The target is a histidine kinase from the Rhizobium/Agrobacterium group.

Target sequence: MKKLFLAATTALMMVSLTTGAYAAKFKFPSDAPVAAVTIPDDWESGETESGVEATSPDEAVYLSIDVADAKSIDDVMDDAVNWLGEQGVTVDASTSKKTEDKLNGKDIIYVEWDGKDKDGPASIGLAALVLNADTILVLTYWGTKGEEEKNTATIGQILNSIKEQ

Starting binder sequence: SKEARRKLIARFLKLAQRVMKRAAKSGTKEARKALRRAKRKLRRFLRLKPSLNITEIISWYIDMYFDFVNYLAKDGGFLVLN

Computed backbone of the complex, before any changes:
């Protein structure tokens, strides 16, 4: 059984009850939104304390987005890294590829690794998106090698939908 | 703001110190490489920082942080990426 189903269960109940539309918009954090993202209805998705998380319908891809700022960035990054370890994820550091790019005109830096989890080979990513001077979004990606590729276009649509609020 | 910029610079300096302290505790080849890389990036940052805006400083922070994660993965597994 994929490890992601436990992390997504509570949040996904809230999303799966909300719409007859093809995608749901999440504004996060819910008490004082600074960002928004649109996630297809067939993904298991929901709000978390610091953002939003989603799992693809084939369970091959997990994605989360967490809000940070200048004060909290090191804690939010550490928590994302710690969480992956708690899920049993390991990475092959020799496969590390760092990319500096733009997403919707905003600076993004991300690192990808080949890794593994308890079910086998995995693709792992961590990203930081500088939304503005006050807001950084930390993105965590965890995909199943050989299965995740069907979701590439949808992941791109999700990422391109990220907006300031 | 000038205050946010100052705090980000302080955060970067603390992160660089964290990297160097962790690497200094280890005697491995990976630790020596990580230490040299962190020192080089710290020197470059200090030289450039008068010209960096807030988002550039954030990018330097993120770059240093990812170097740290990669070092920990190579040097016996940071618990998180184990």
């Amino acid at each position: 059984m994929k490890k992601l189903f436990l992390a997504a269960t509570t949040a996904l109940m809230m999303v799966s009850l909300t719409t007859g539309a093809y995608a749901a918009k999440f504004k996060f954090p819910s008490d004082a939104p600074v960002a928004a993202v649109t996630i297809p209805d067939d993904w298991e998705s929901g709000e978390t304390e610091s953002g939003v998380e989603a799992t693809s319908p084939d369970e091959a891809v997990y994605l989360s987005i967490d809000v940070a700022d200048a004060k909290s960035i090191d804690d939010v990054m550490d928590d994302a890294v710690n969480w992956l370890g708690e899920q049993g994820v390991t990475v092959d550091a020799s496969t590390s590829k760092k990319t500096e790019d733009k997403l919707n005109g905003k600076d993004i830096i991300y690192v990808e690794w080949d890794g593994k989890d308890k079910d086998g080979p995995a693709s792992i990513g961590l990203a930081a998106l500088v939304l503005n001077a006050d807001t950084i979004l930390v993105l965590t990606y965890w995909g199943t090698k050989g299965e995740e590729e069907k979701n590439t276009a949808t992941i791109g649509q999700i990422l391109n939908s990220i907006k300031e609020q | 703001s000038k205050e946010a910029r100052r705090k980000l610079i302080a955060r970067f300096l603390k992160l660089a110190q964290r990297v160097m302290k962790r690497a200094a505790k280890s005697g491995t080849k990976e630790a020596r490489k990580a230490l040299r890389r962190a020192k080089r990036k710290l020197r470059r940052f200090l030289r450039l920082k008068p010209s960096l805006n807030i988002t550039e400083i954030i990018s330097w922070y993120i770059d240093m942080y990812f170097d740290f994660v990669n070092y920990l993965a190579k040097d016996g597994g940071f618990l998180v990426l184990n």

Every structure and outcome described here is a computed prediction, and none rests on a binding measurement.

## Trial 1: positions 62 and 66

With isoleucine 62 mutated to lysine and phenylalanine 66 to tyrosine, the binder is predicted to fall far short of the running best, here the starting design. Both original residues, on the binder's third helix, cover a hydrophobic patch: Ile62 meets the target's Ile109 and Ala128, and Phe66 its Met77, Ile109, Tyr110, Val111 and Leu126. The variant cannot be placed reliably on the target. Burying a lysine charge is a plausible cause, though the tyrosine may contribute. Neither mutation is kept.

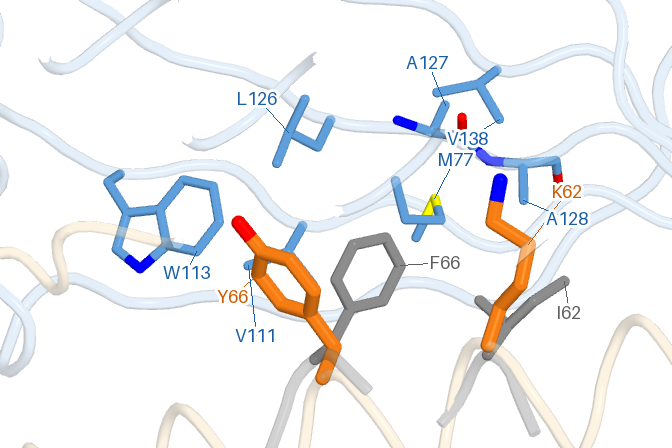
Isoleucine 62 to lysine and phenylalanine 66 to tyrosine, overlaid on the earlier pose near the target's Met77, Val111 and Ala128, with old side chains gray, new ones orange and target residues blue. Here and below, any dashes link polar atoms that lie close in one sampled model; the text goes by what most predictions agree on, which may be fewer bonds.

## Trial 2: positions 69 and 81

If valine 69 and leucine 81 both become isoleucine, the complex is expected to form about as readily. Position 69, in the third helix, still touches the target's Trp113. Position 81, in the binder's tail, gives up the target's Val81 and Val91, including a backbone hydrogen bond to the latter, and rests against the target's Asp78. That tail arrangement seems dispensable. The running best stands.

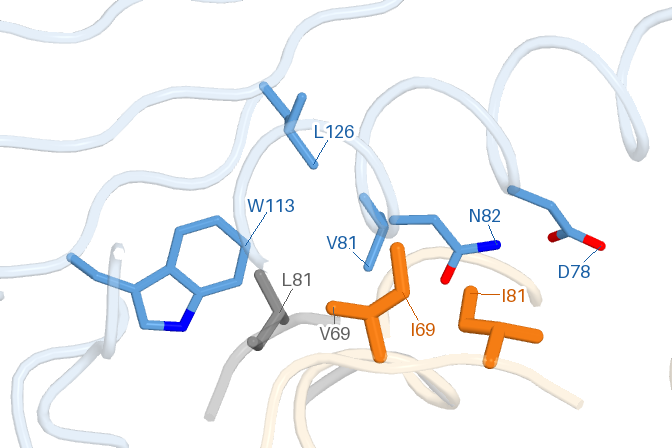
Valine 69 and leucine 81 to isoleucine, with the old binder overlaid on the new pose near the target's Asp78, Val81 and Trp113.

## Trial 3: positions 11 and 40

The variant with arginine 11 to glutamine and arginine 40 to lysine has an estimated affinity far higher than that of the running best. In the first helix, Arg11 hydrogen-bonds to the backbone of the target's Ala70 and Lys71 and forms a salt bridge with its Asp74. Gln11 keeps the backbone bonds, loses the bridge and settles against the target's Ile73.

A shorter, neutral side chain may fit better beside the target's positive Lys71. Position 40, in the second helix, has no lasting target contact either way, which points toward Gln11 without isolating it. Both mutations carry forward.

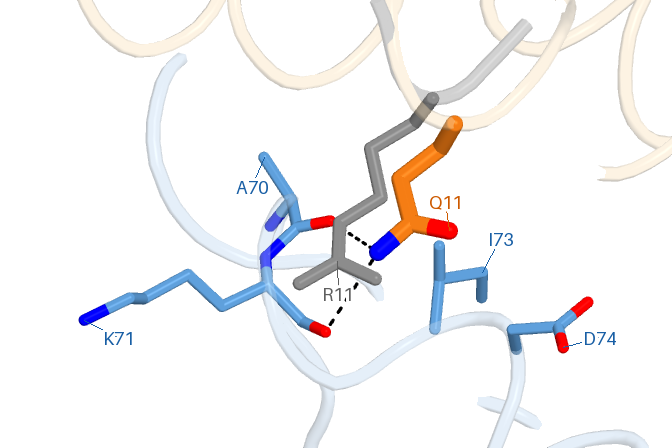
Arginine 11 to glutamine beside the target's Ala70, Lys71, Ile73 and Asp74.

## Trial 4: positions 8 and 65

Weaker binding is computed for leucine 8 to threonine with tyrosine 65 to methionine. Leu8 touches the target's Ala70, whereas Thr8 makes no stable contact. Tyr65, in the third helix, lies against the target's Met77 and Val81 and hydrogen-bonds to its Asp78 and nearby backbone. Methionine has no hydroxyl and retains only the Met77 contact. The binder shifts, and its Arg18 loses a salt bridge to the target's Asp78, suggesting that one or both original residues help hold it in place. The variant is dropped.

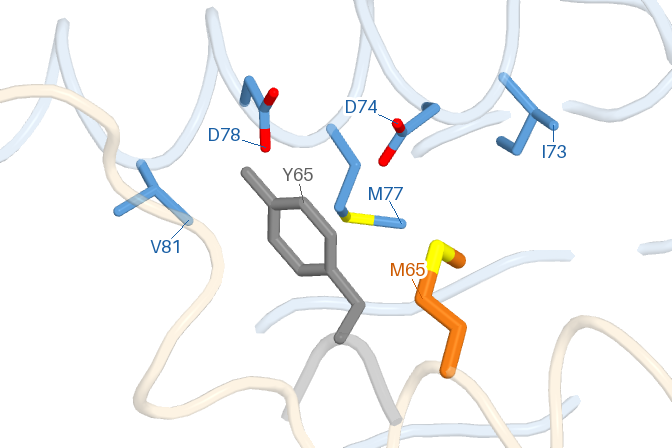
Tyrosine 65 to methionine near the target's Met77, Asp78 and Val81.

## Trial 5: positions 74 and 79

With lysine 74 to glutamine and leucine 79 to methionine, the binder is predicted to match the running best. Gln74, late in the third helix, leans on the target's Ala93 as lysine does, so the charge appears unnecessary. In the tail, either residue at 79 only grazes the target's Asn82. Neither mutation is adopted.

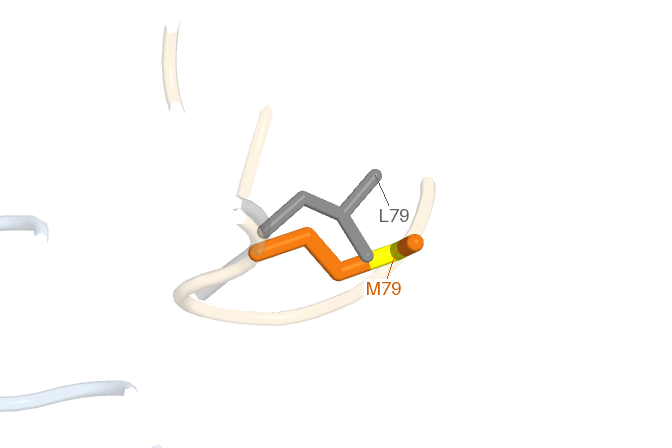
Leucine 79 to methionine, with no target residue near enough to show.

## Trial 6: positions 15 and 80

If leucine 15 becomes proline and valine 80 isoleucine, the complex is expected to form far less readily. Both new residues make closer contact, Pro15 with the target's Ile73 and Asp74, and Ile80 with its Asn82. However, the binder's Leu8 leaves the target's Ala70, and its Gln11 loses its backbone hydrogen bonds. Proline lacks the amide hydrogen that a helix needs, so distortion of the first helix is a likely explanation. Both are discarded.

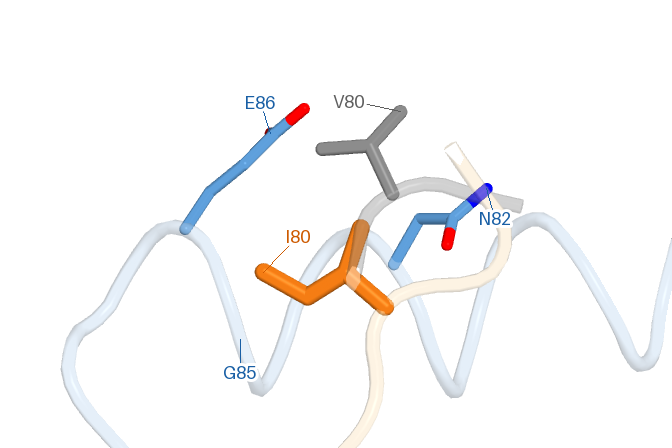
Valine 80 to isoleucine near the target's Asn82, Gly85 and Glu86.

## Trial 7: positions 61 and 63

For tyrosine 61 to asparagine with aspartate 63 to tryptophan, estimated affinity is far below that of the running best. Tyr61 covers the target's Ile73 and hydrogen-bonds to its Asp74, while the smaller Asn61 holds neither. Trp63 spreads over the target's Lys98, Thr99 and Ile109 but forfeits aspartate's salt bridge to Lys98. The binder's Gln11 also loses its contacts. Either third-helix mutation could be responsible, and neither is kept.

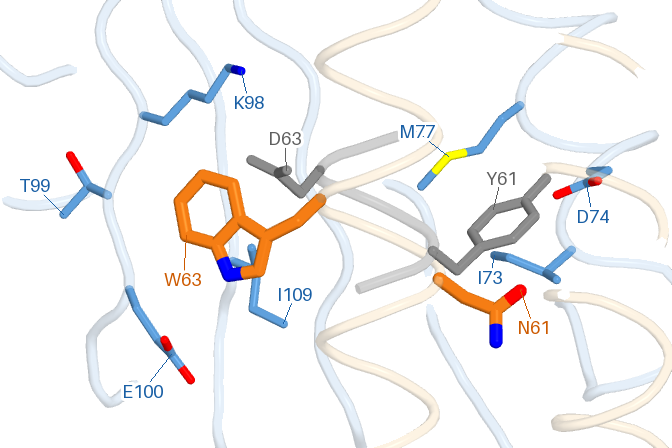
Tyrosine 61 to asparagine and aspartate 63 to tryptophan near the target's Ile73, Asp74, Lys98 and Ile109.

## Trial 8: positions 7 and 55

Tighter binding is computed for lysine 7 to glutamate with threonine 55 to serine. In the first helix, Lys7 scarcely reaches the target's Ala70, whereas Glu7 lies against Ala70 and Lys71. Removing a positive charge near that lysine may help, although no salt bridge appears. Ser55, early in the third helix, preserves threonine's hydrogen bond to the target's Asp107 with less bulk. The two effects cannot be separated, and both mutations join the running best.

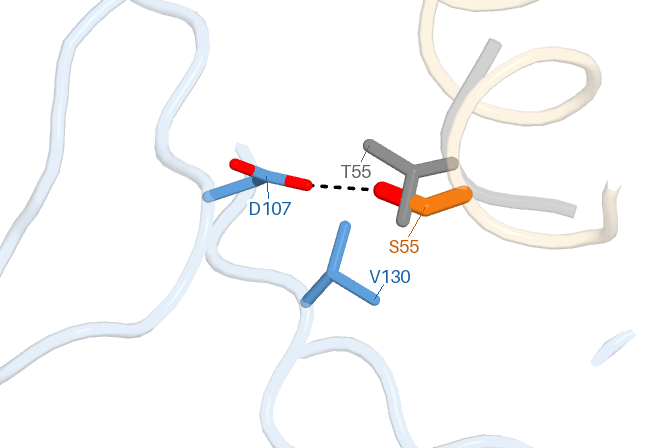
Threonine 55 to serine beside the target's Asp107 and Val130.

## Trial 9: positions 7 and 59

With glutamate 7 to arginine and serine 59 to leucine, the binder is predicted to perform on a par with the running best. Arg7 keeps contact with the target's Lys71 but not its Ala70. Leu59 trades serine's hydrogen bond to the target's Glu100 for broader contact with its Asp107, Ile109 and Val130, while the binder's Ser55 loses its bond to Asp107. Gains and losses may cancel, but the result cautions against treating a negative charge at 7 as essential. Neither is retained.

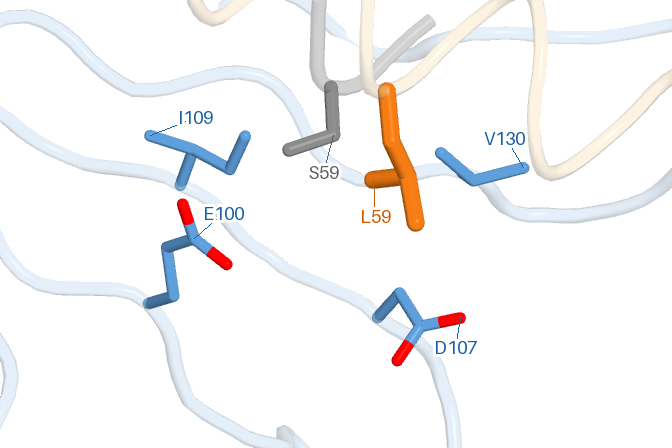
Serine 59 to leucine among the target's Glu100, Asp107, Ile109 and Val130.

## Trial 10: positions 61 and 78

If tyrosine 61 becomes phenylalanine and phenylalanine 78 arginine, the complex is expected to form about as readily. Phe61 loses the hydrogen bond to the target's Asp74 but still lies against that residue and Ile73. Tail position 78 has no persistent contact before or after. Set beside trial 7, this suggests that the ring at 61 matters more than its hydroxyl. The running best is unchanged.

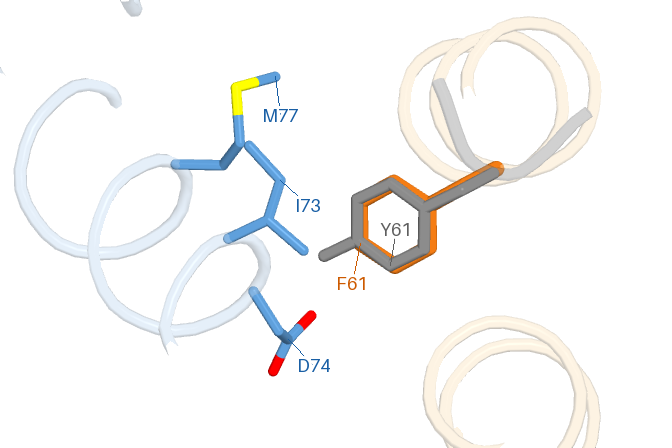
Tyrosine 61 to phenylalanine beside the target's Ile73, Asp74 and Met77.

## Trial 11: positions 66 and 81

The variant with phenylalanine 66 to glutamine and leucine 81 to valine has a higher estimated affinity than the running best. Phe66 touches the target's Tyr110, Val111, Trp113 and Leu126. Gln66 keeps Val111 and hydrogen-bonds to the target's Ser96, and the binder's Ser59 gains hydrogen bonds to the target's Lys98. In the tail, valine preserves leucine's contact with the target's Val81 and backbone bond to its Asn82, and adds its Asp78.

Position 66 may sit at the polar edge of the hydrophobic patch, where a flexible amide can find a partner, though valine could share the credit. Both mutations carry forward.

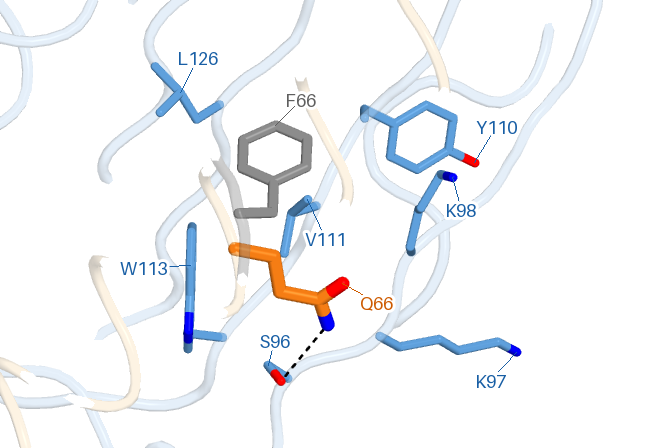
Phenylalanine 66 to glutamine near the target's Ser96, Val111, Trp113 and Leu126.

## Trial 12: positions 1 and 81

Essentially unaltered binding is computed for serine 1 to histidine with valine 81 to histidine. Either residue at 1 only brushes the target's Ala133 and Asp134. His81 gives up valine's contacts and merely skims the target's Asn82, while the binder's Phe78 gains the target's Val81 and Leu84. The tail seems able to rearrange at little cost. Neither mutation is kept.

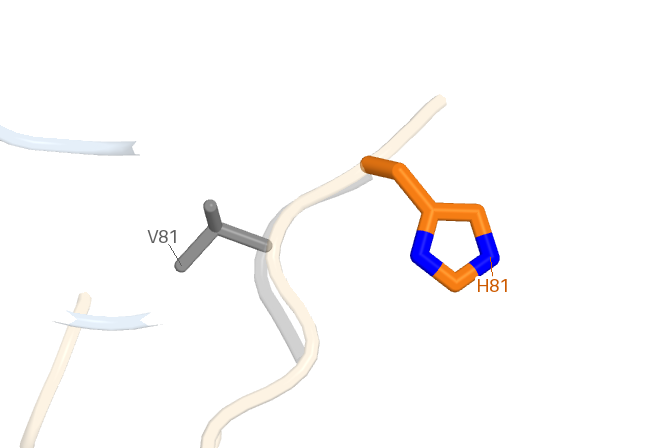
Valine 81 to histidine, with the old binder overlaid on the new pose and no target residue near enough to show.

## Trial 13: positions 58 and 62

With isoleucine 58 to valine and isoleucine 62 to methionine, the binder is predicted to equal the running best. Val58 keeps the target's Val130 and exchanges its Ile136 for Ile109. Met62 retains the target's Met77, Ile109 and Ala128 and adds Ala127. This patch apparently accepts different shapes when the side chains stay hydrophobic. The isoleucines remain.

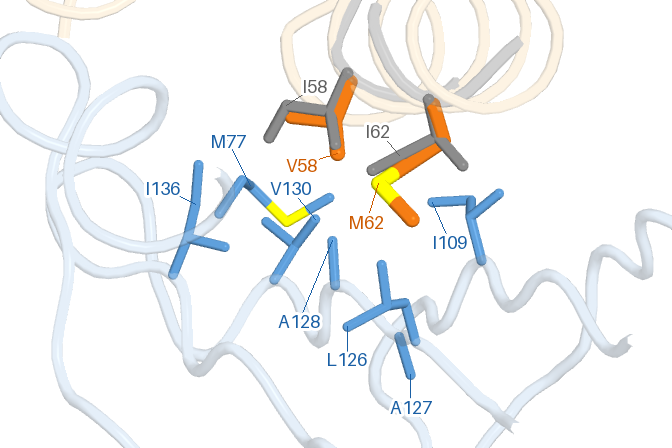
Isoleucine 58 to valine and isoleucine 62 to methionine against the target's Met77, Ile109, Ala128 and Val130.

## Trial 14: positions 7 and 69

If glutamate 7 becomes methionine and valine 69 isoleucine, the complex is expected to form about as readily. Met7 touches the target's Ala70 and Lys71 as glutamate does, again suggesting that no particular charge is required. Ile69 reaches the target's Val81 as well as Trp113, with no evident benefit. The variant is set aside.

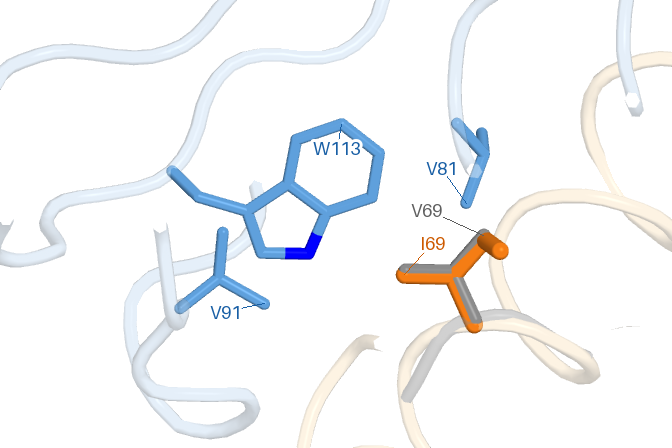
Valine 69 to isoleucine near the target's Val81, Val91 and Trp113.

## Trial 15: positions 1 and 70

For serine 1 to tryptophan with asparagine 70 to glutamate, estimated affinity is lower than that of the running best. Trp1 makes fuller contact with the target's Ala133. Glu70, in the third helix, keeps asparagine's contact with the target's Ala93 and its hydrogen bonds to Ser96 and Trp113, although the binder's Gln66 no longer packs against Ser96. These contacts do not readily explain the decline; partly burying a charge is one possibility. Both are dropped.

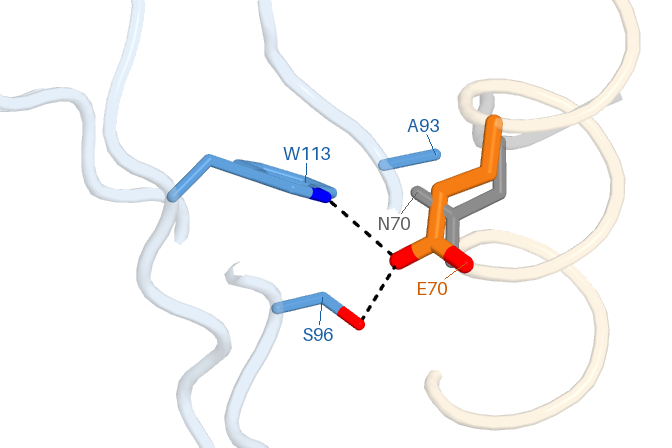
Asparagine 70 to glutamate beside the target's Ala93, Ser96 and Trp113.

## Trial 16: positions 18 and 61

Much weaker binding is computed for arginine 18 to proline with tyrosine 61 to lysine. Pro18 loses the salt bridge to the target's Asp78 and may bend the first helix, whose Glu7 and Leu8 lose their target contacts. Lys61 still touches the target's Ile73 and forms a salt bridge with its Asp74, but loses Met77. The proline, the missing ring or both could be responsible. Neither is adopted.

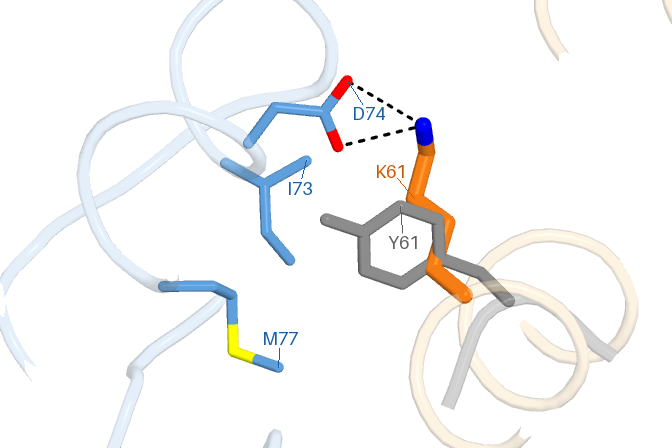
Tyrosine 61 to lysine beside the target's Ile73, Asp74 and Met77.

## What the target wants

The best design overall comes from trial 11 and is predicted to bind far better than the start. It carries Glu7, Gln11, Lys40, Ser55, Gln66 and Val81.

Final binder sequence: SKEARRELIAQFLKLAQRVMKRAAKSGTKEARKALRRAKKKLRRFLRLKPSLNISEIISWYIDMYQDFVNYLAKDGGFLVVN

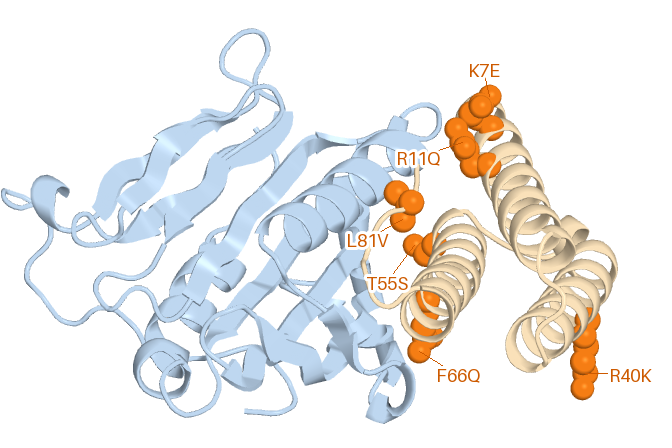
The whole final complex, with the target pale blue, the binder pale orange and side chains that differ from the start as orange spheres.

The predictions favor a third helix with a hydrophobic center: nonpolar binder residues at 58, 62 and 69 against the target's Val130, Ile109, Ala128 and Trp113, an aromatic ring at 61 over its Ile73, and tyrosine at 65 between its Met77 and Asp78. Around this center they favor polar partners, with the binder's Ser55 facing the target's Asp107, Ser59 and Asp63 facing Lys98, and the neutral amides Gln66 and Asn70 facing Ser96.

On the first helix, they favor Leu8 against the target's Ala70, Gln11 bonding to the backbone of its Ala70 and Lys71, and Arg18 paired with its Asp78. Binder positions 7 and 74 and the tail appear tolerant.

Because every mutation comes paired with another, the warnings are inferences. The predictions argue against proline in the first helix, a charge at 62 or 70, loss of the ring at 61 or 65, and giving up Asp63 for a bulky aromatic residue.